# A minibinder for Lawsonella single-stranded DNA-binding protein

Target, possibly one domain of the protein: MTIPRIAGIFRLTRDPELRFTQSGKTVATLGLAASDSRKDESGNRQKLSTLFIEANLWGTPAEIVNNSCSKGDELYVAGTPYTEQWQDKNGNNRSTIKLHAYAVKPIQKPQDNNQQNNDVWGSQPSQDFGSIDQPPF

Starting binder: SDERRERLFRIFREFMRDQRRYMLRRAAEEAKGLSEPEAAALLRRYAKAFRKYEKMVREDFYALAQ

Every structure here, and every gain, loss or neutral effect, is computed rather than measured.

## The binder's two helices

What follows from binder Glu14 to Lys and Arg21 to Pro, on helix 1, where the originals graze target Lys105 and Gly122 respectively?

Result: A large predicted loss, with no reliable placement of the binder. Lysine may repel target Lys105 and proline may disrupt the helix, but their effects cannot be separated.

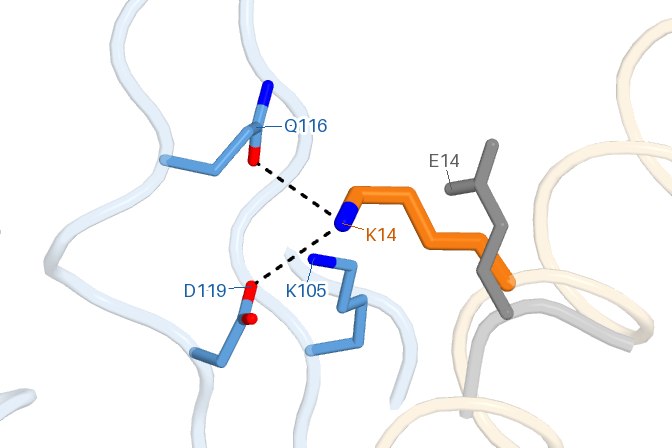
Glu14 to Lys near target Lys105, Gln116 and Asp119, with the old side chain gray, the new one orange and target residues blue. Here and below, any dashes link polar atoms that lie close in one sampled model; the text counts only contacts that most of the models share.

Binder Leu8 rests against target Ile9, and binder Ala49 and Phe50 against target Phe137. What about Leu8 to Phe, Ala49 to Gly and Phe50 to Ser?

Result: Predicted binding is weaker. Phe8 still meets target Ile9, but both smaller residues lose target Phe137, so reduced nonpolar contact may contribute.

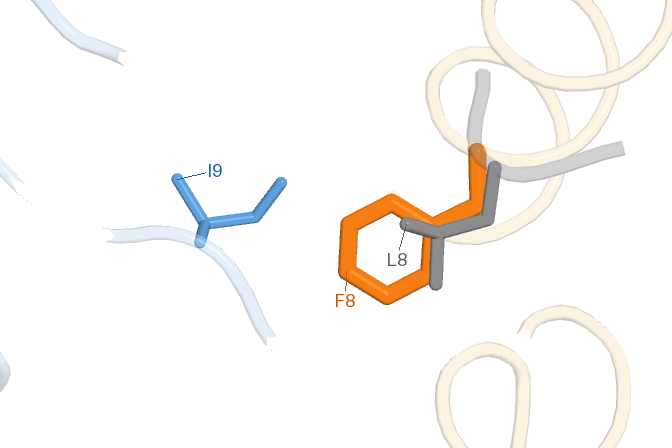
Leu8 to Phe beside target Ile9.

On helix 2, binder Glu59 forms a salt bridge with target Arg5. How does Glu59 to Phe fare?

Result: The substitution is computed to be unfavorable. The ring only brushes target Arg5, and losing the charge pair probably explains the cost.

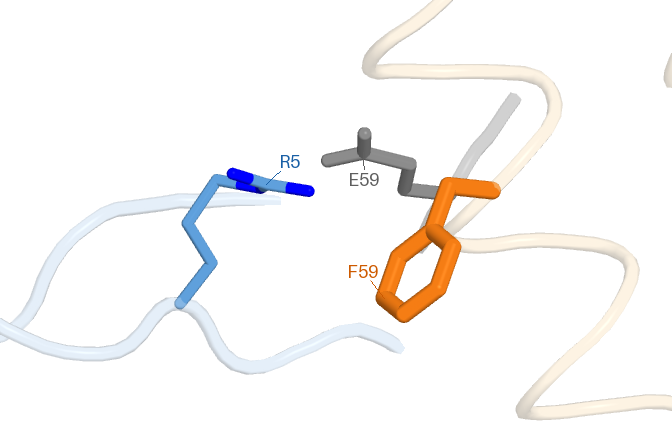
Glu59 to Phe beside target Arg5.

What about binder Leu8 to Trp, Arg21 to Ile and Phe50 to Leu, at positions touching target Ile9, Gly122 (faintly) and Phe137 respectively?

Result: This mutant comes out far behind in the prediction, without a dependable binding arrangement. Tryptophan might crowd its site, though no substitution is isolated.

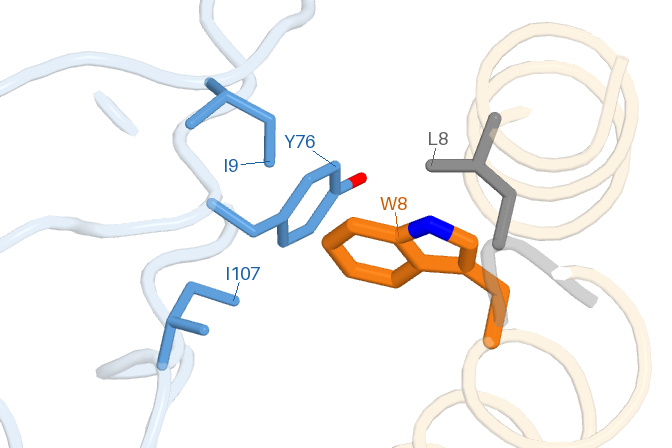
Leu8 to Trp near target Ile9, Tyr76 and Ile107.

## Around the target's Tyr102 to Lys105 strand

Binder Tyr53 hydrogen-bonds to the backbone of target Tyr102 and leans on target Phe137. What does Tyr53 to Trp do?

Result: It is predicted to boost binding, and this mutant becomes the working design. Trp53 keeps both interactions and reaches target Ala103, while binder Glu14 gains a salt bridge with target Lys105. The larger ring may seat the binder better while still donating a hydrogen bond.

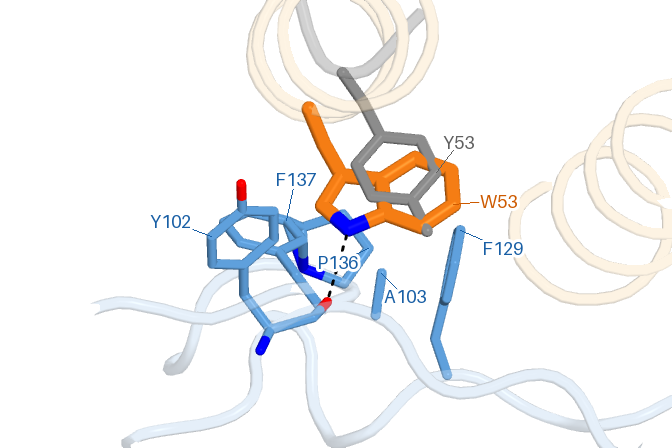
Tyr53 to Trp near target Tyr102, Ala103 and Phe137.

Binder Phe15 now contacts target Tyr76, Ala103, Val104 and Lys105, while binder Arg26 and Lys52 have no steady partners. What about Phe15 to Leu, Arg26 to Lys and Lys52 to Arg?

Result: A predicted gain, and all three enter the working design. Leu15 retains only target Tyr76, Lys26 skims target Gly130, Ser131 and Asp133, and Arg52 stays unengaged. Binder Ile11 settles against target Tyr76 and Lys105, and binder Val57 against target Tyr102. The smaller leucine may permit this repositioning, but the credit is shared.

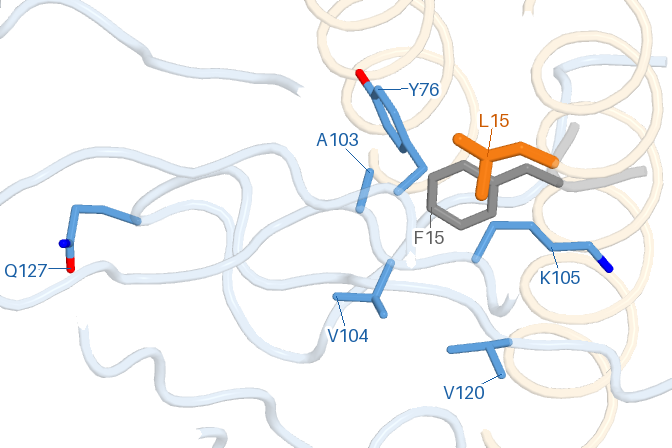
Phe15 to Leu near target Tyr76, Ala103, Val104 and Lys105.

Binder Asp60 pairs with target Arg5, touches target Ala7 and hydrogen-bonds to target Tyr102. How does Asp60 to Glu fare alongside Ala27 to Leu and Ala47 to Leu, both outside the interface?

Result: The combination is predicted to diminish binding. Glu60 keeps those interactions and neither leucine engages, so these contacts leave the loss unexplained. Binder Glu14 does stop nestling against target Lys105.

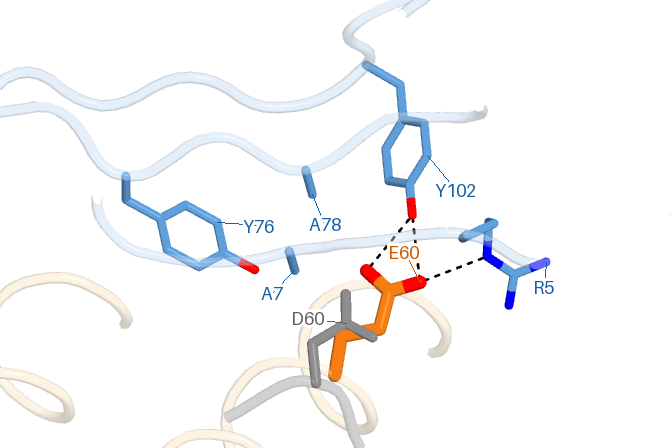
Asp60 to Glu near target Arg5, Ala7 and Tyr102.

Binder Trp53 holds the backbone of target Tyr102 and touches target Ala103, while binder Arg20 and Glu30 lack stable contacts. What about Arg20 to Leu, Glu30 to Thr and Trp53 to Met?

Result: Predicted binding is much weaker. Leu20 and Thr30 remain unengaged. Met53 touches target Tyr102 and Phe137 but loses the hydrogen bond, a plausible though unisolated cause.

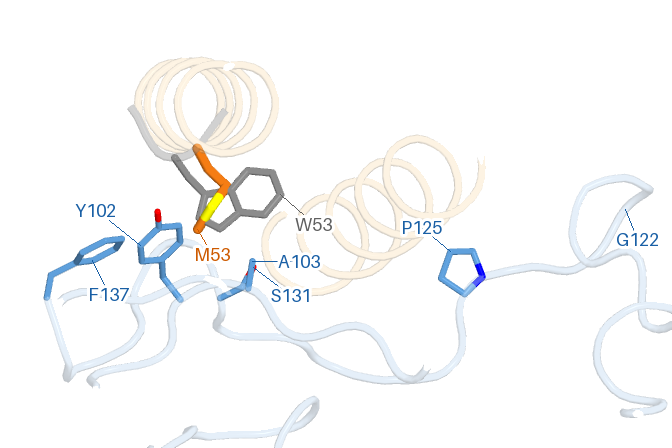
Trp53 to Met near target Tyr102, Ala103 and Phe137.

## The target's tail and neighboring surfaces

Binder Ala49 has no lasting target contact in the working design. Does Ala49 to Met matter?

Result: Predicted binding is about the same, so alanine stays. Methionine finds no steady partner either.

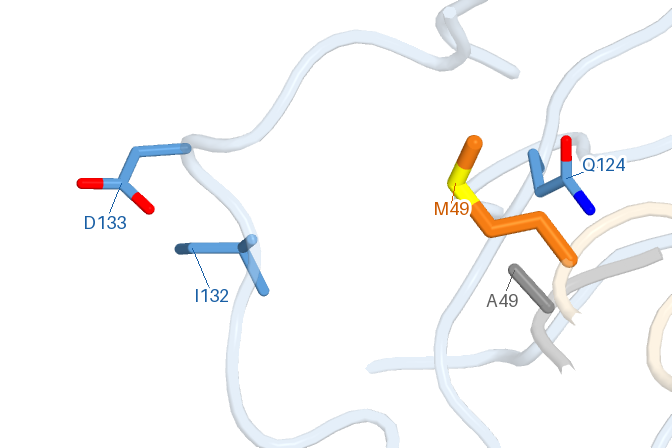
Ala49 to Met near target Gln124, Ile132 and Asp133.

What about binder Arg25 to Tyr, at another position without a steady contact?

Result: The prediction is essentially level, and arginine stays. Tyr25 reaches target Pro125, but this contact with a probably flexible tail seems worth little.

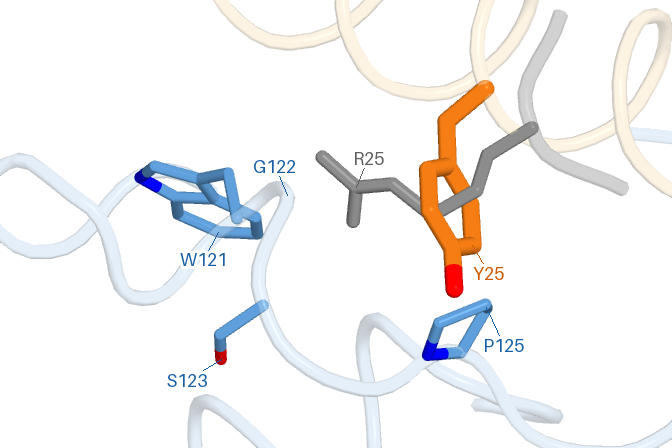
Arg25 to Tyr near target Trp121, Gly122, Ser123 and Pro125.

How does binder Trp53 to Lys fare, replacing the ring that engages target Ala103 and the backbone of target Tyr102?

Result: A predicted loss. Lys53 keeps the hydrogen bond and lies along target Tyr102 but misses Ala103, and binder Glu14 loses its close fit with target Lys105. The hydrogen bond alone seems insufficient, and a broad, rigid ring probably helps position the binder.

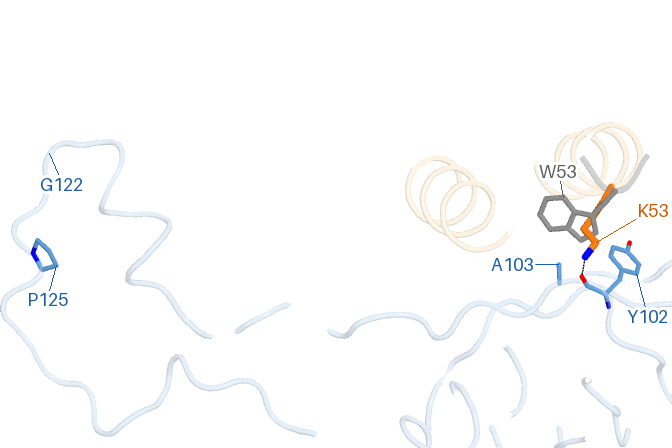
Trp53 to Lys near target Tyr102 and Ala103.

Binder Lys48 makes no consistent target contact. What does Lys48 to Arg do?

Result: The substitution is computed to be neutral and is not kept. Arginine preserves the charge and is equally unengaged.

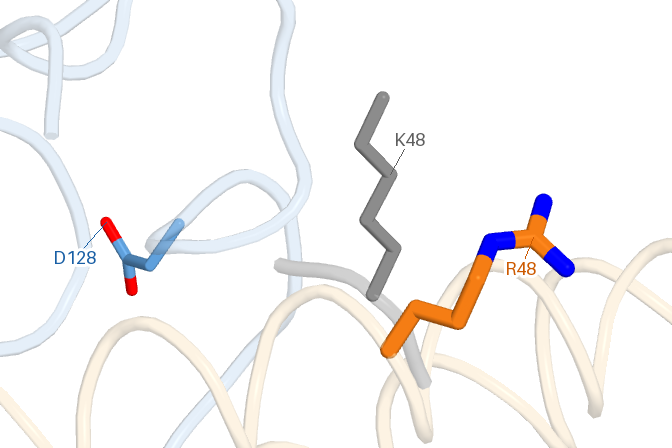
Lys48 to Arg near target Asp128.

What happens with binder Leu8 to Met, where leucine sits against target Ile9?

Result: The mutant comes out behind in the prediction. Met8 still meets target Ile9, so the contacts offer no clear explanation. Leucine's compact shape may simply fit better.

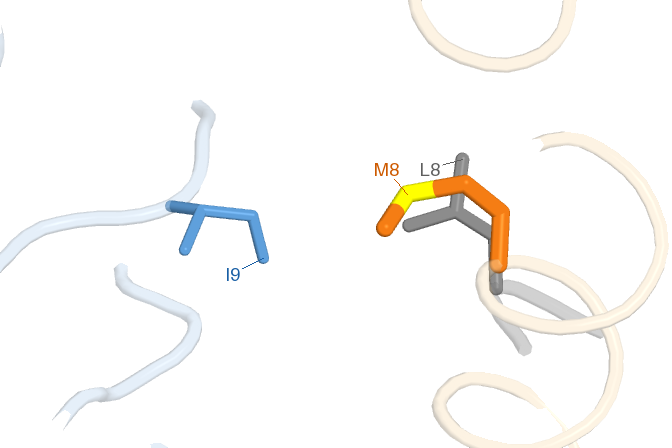
Leu8 to Met beside target Ile9.

Does binder Ala47 to Gly matter, given that alanine has no steady target partner?

Result: Predicted binding hardly changes, and alanine stays. Glycine also makes no stable contact, and any cost to the helix goes unseen.

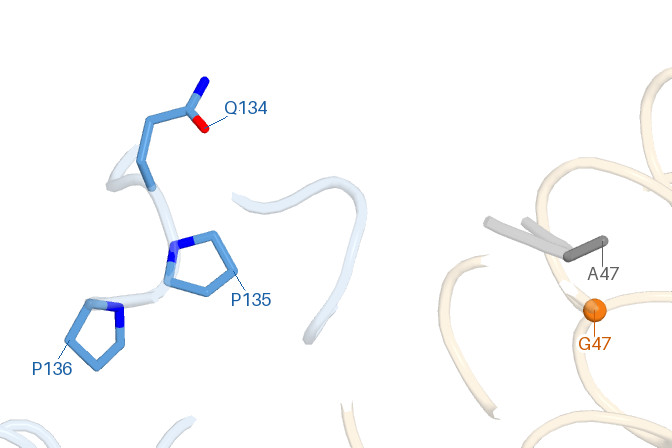
Ala47 to Gly near target Gln134, Pro135 and Pro136.

## Near target Ile107, Tyr76 and Phe137

Binder Arg7 forms a salt bridge with target Glu74, and binder Phe61 rests on target Tyr76. What about Arg7 to Leu with Phe61 to Ile?

Result: Predicted binding is stronger, and both join the working design. Leu7 trades the salt bridge for target Ile107, while Ile61 keeps target Tyr76. Target Ala103 now meets binder Leu15 instead of Trp53, and binder Leu64 exchanges target Tyr76 for Ala7. A better nonpolar fit is plausible, though either substitution could be responsible.

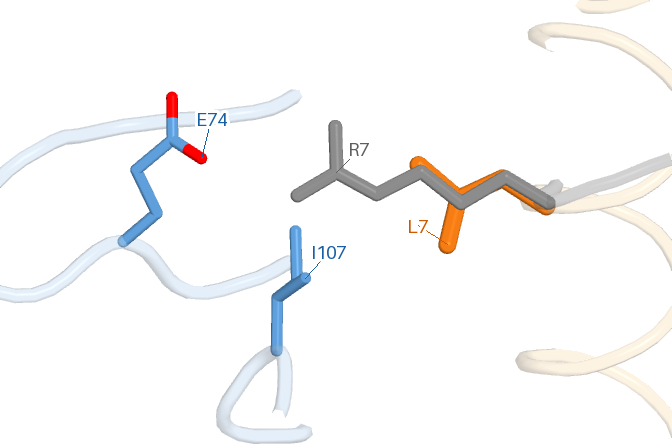
Arg7 to Leu near target Glu74 and Ile107.

Binder Leu7 touches target Ile107, and binder Leu64 covers target Ala7 and Gly8. How do Leu7 to Phe and Leu64 to Gly fare?

Result: The pair is about even in the prediction and is not adopted. Phe7 spans target Ile9 and Ile107, while Gly64 loses its contacts, so opposing effects may cancel.

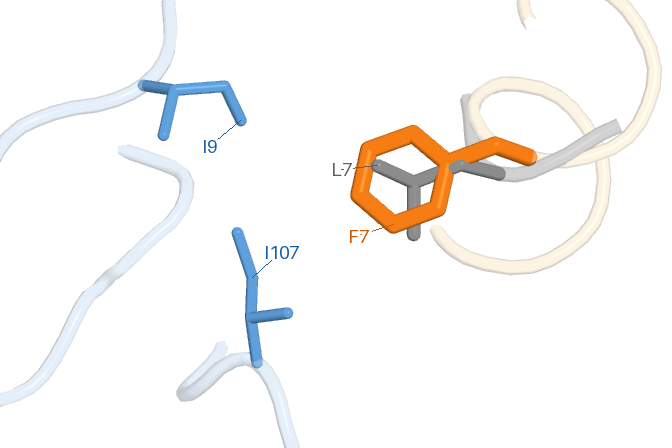
Leu7 to Phe near target Ile9 and Ile107, with the old binder overlaid on the new arrangement.

Binder Ala49 now grazes target Phe137. What does Ala49 to Met do in this setting?

Result: No appreciable predicted change, so alanine remains. Met49 reaches target Phe129, another tail contact of apparently little value.

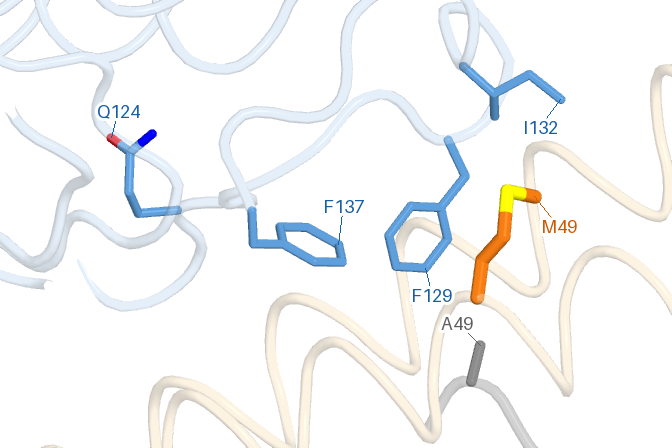
Ala49 to Met near target Gln124, Phe129, Ile132 and Phe137.

## What the target wants

The best design carries Arg7 to Leu, Phe15 to Leu, Arg26 to Lys, Lys52 to Arg, Tyr53 to Trp and Phe61 to Ile. Its modelled interface is confident, and it comes out far ahead of the start in the prediction.

Final binder: SDERRELLFRIFRELMRDQRRYMLRKAAEEAKGLSEPEAAALLRRYAKAFRRWEKMVREDIYALAQ

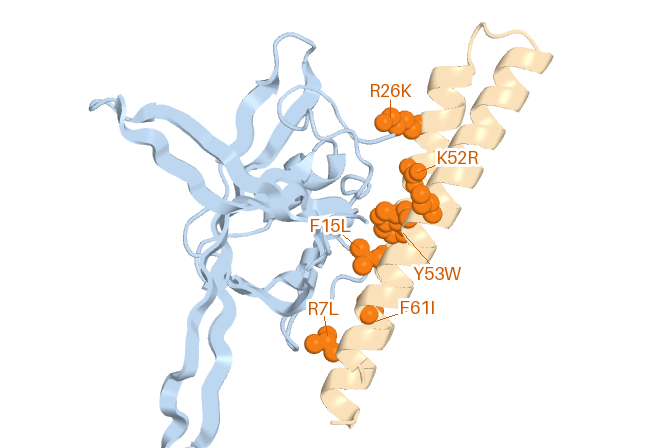
The final complex, with the target pale blue, the binder pale orange and side chains that differ from the start as orange spheres.

The predictions favor a nonpolar binder face with acidic flanks. Binder Leu7, Ile11, Leu15 and Ile61 cover the patch formed by target Tyr76, Ala103 and Ile107, while binder Met56 and Val57 meet target Tyr102. At binder position 53, they favor tryptophan, a large ring that can hydrogen-bond to the backbone of target Tyr102.

Binder Glu59 and Asp60 pair with target Arg5, and binder Glu14 and Asp18 with target Lys105. Only Glu59 is tested alone. Binder Tyr22, never varied, engages target Thr60 and Trp121.

The predictions discourage removing the charge at binder position 59, putting flexible chains at 53 or replacing Leu8. Proline within helix 1 is a likely hazard, and added contacts with the target's tail alone bring no computed benefit.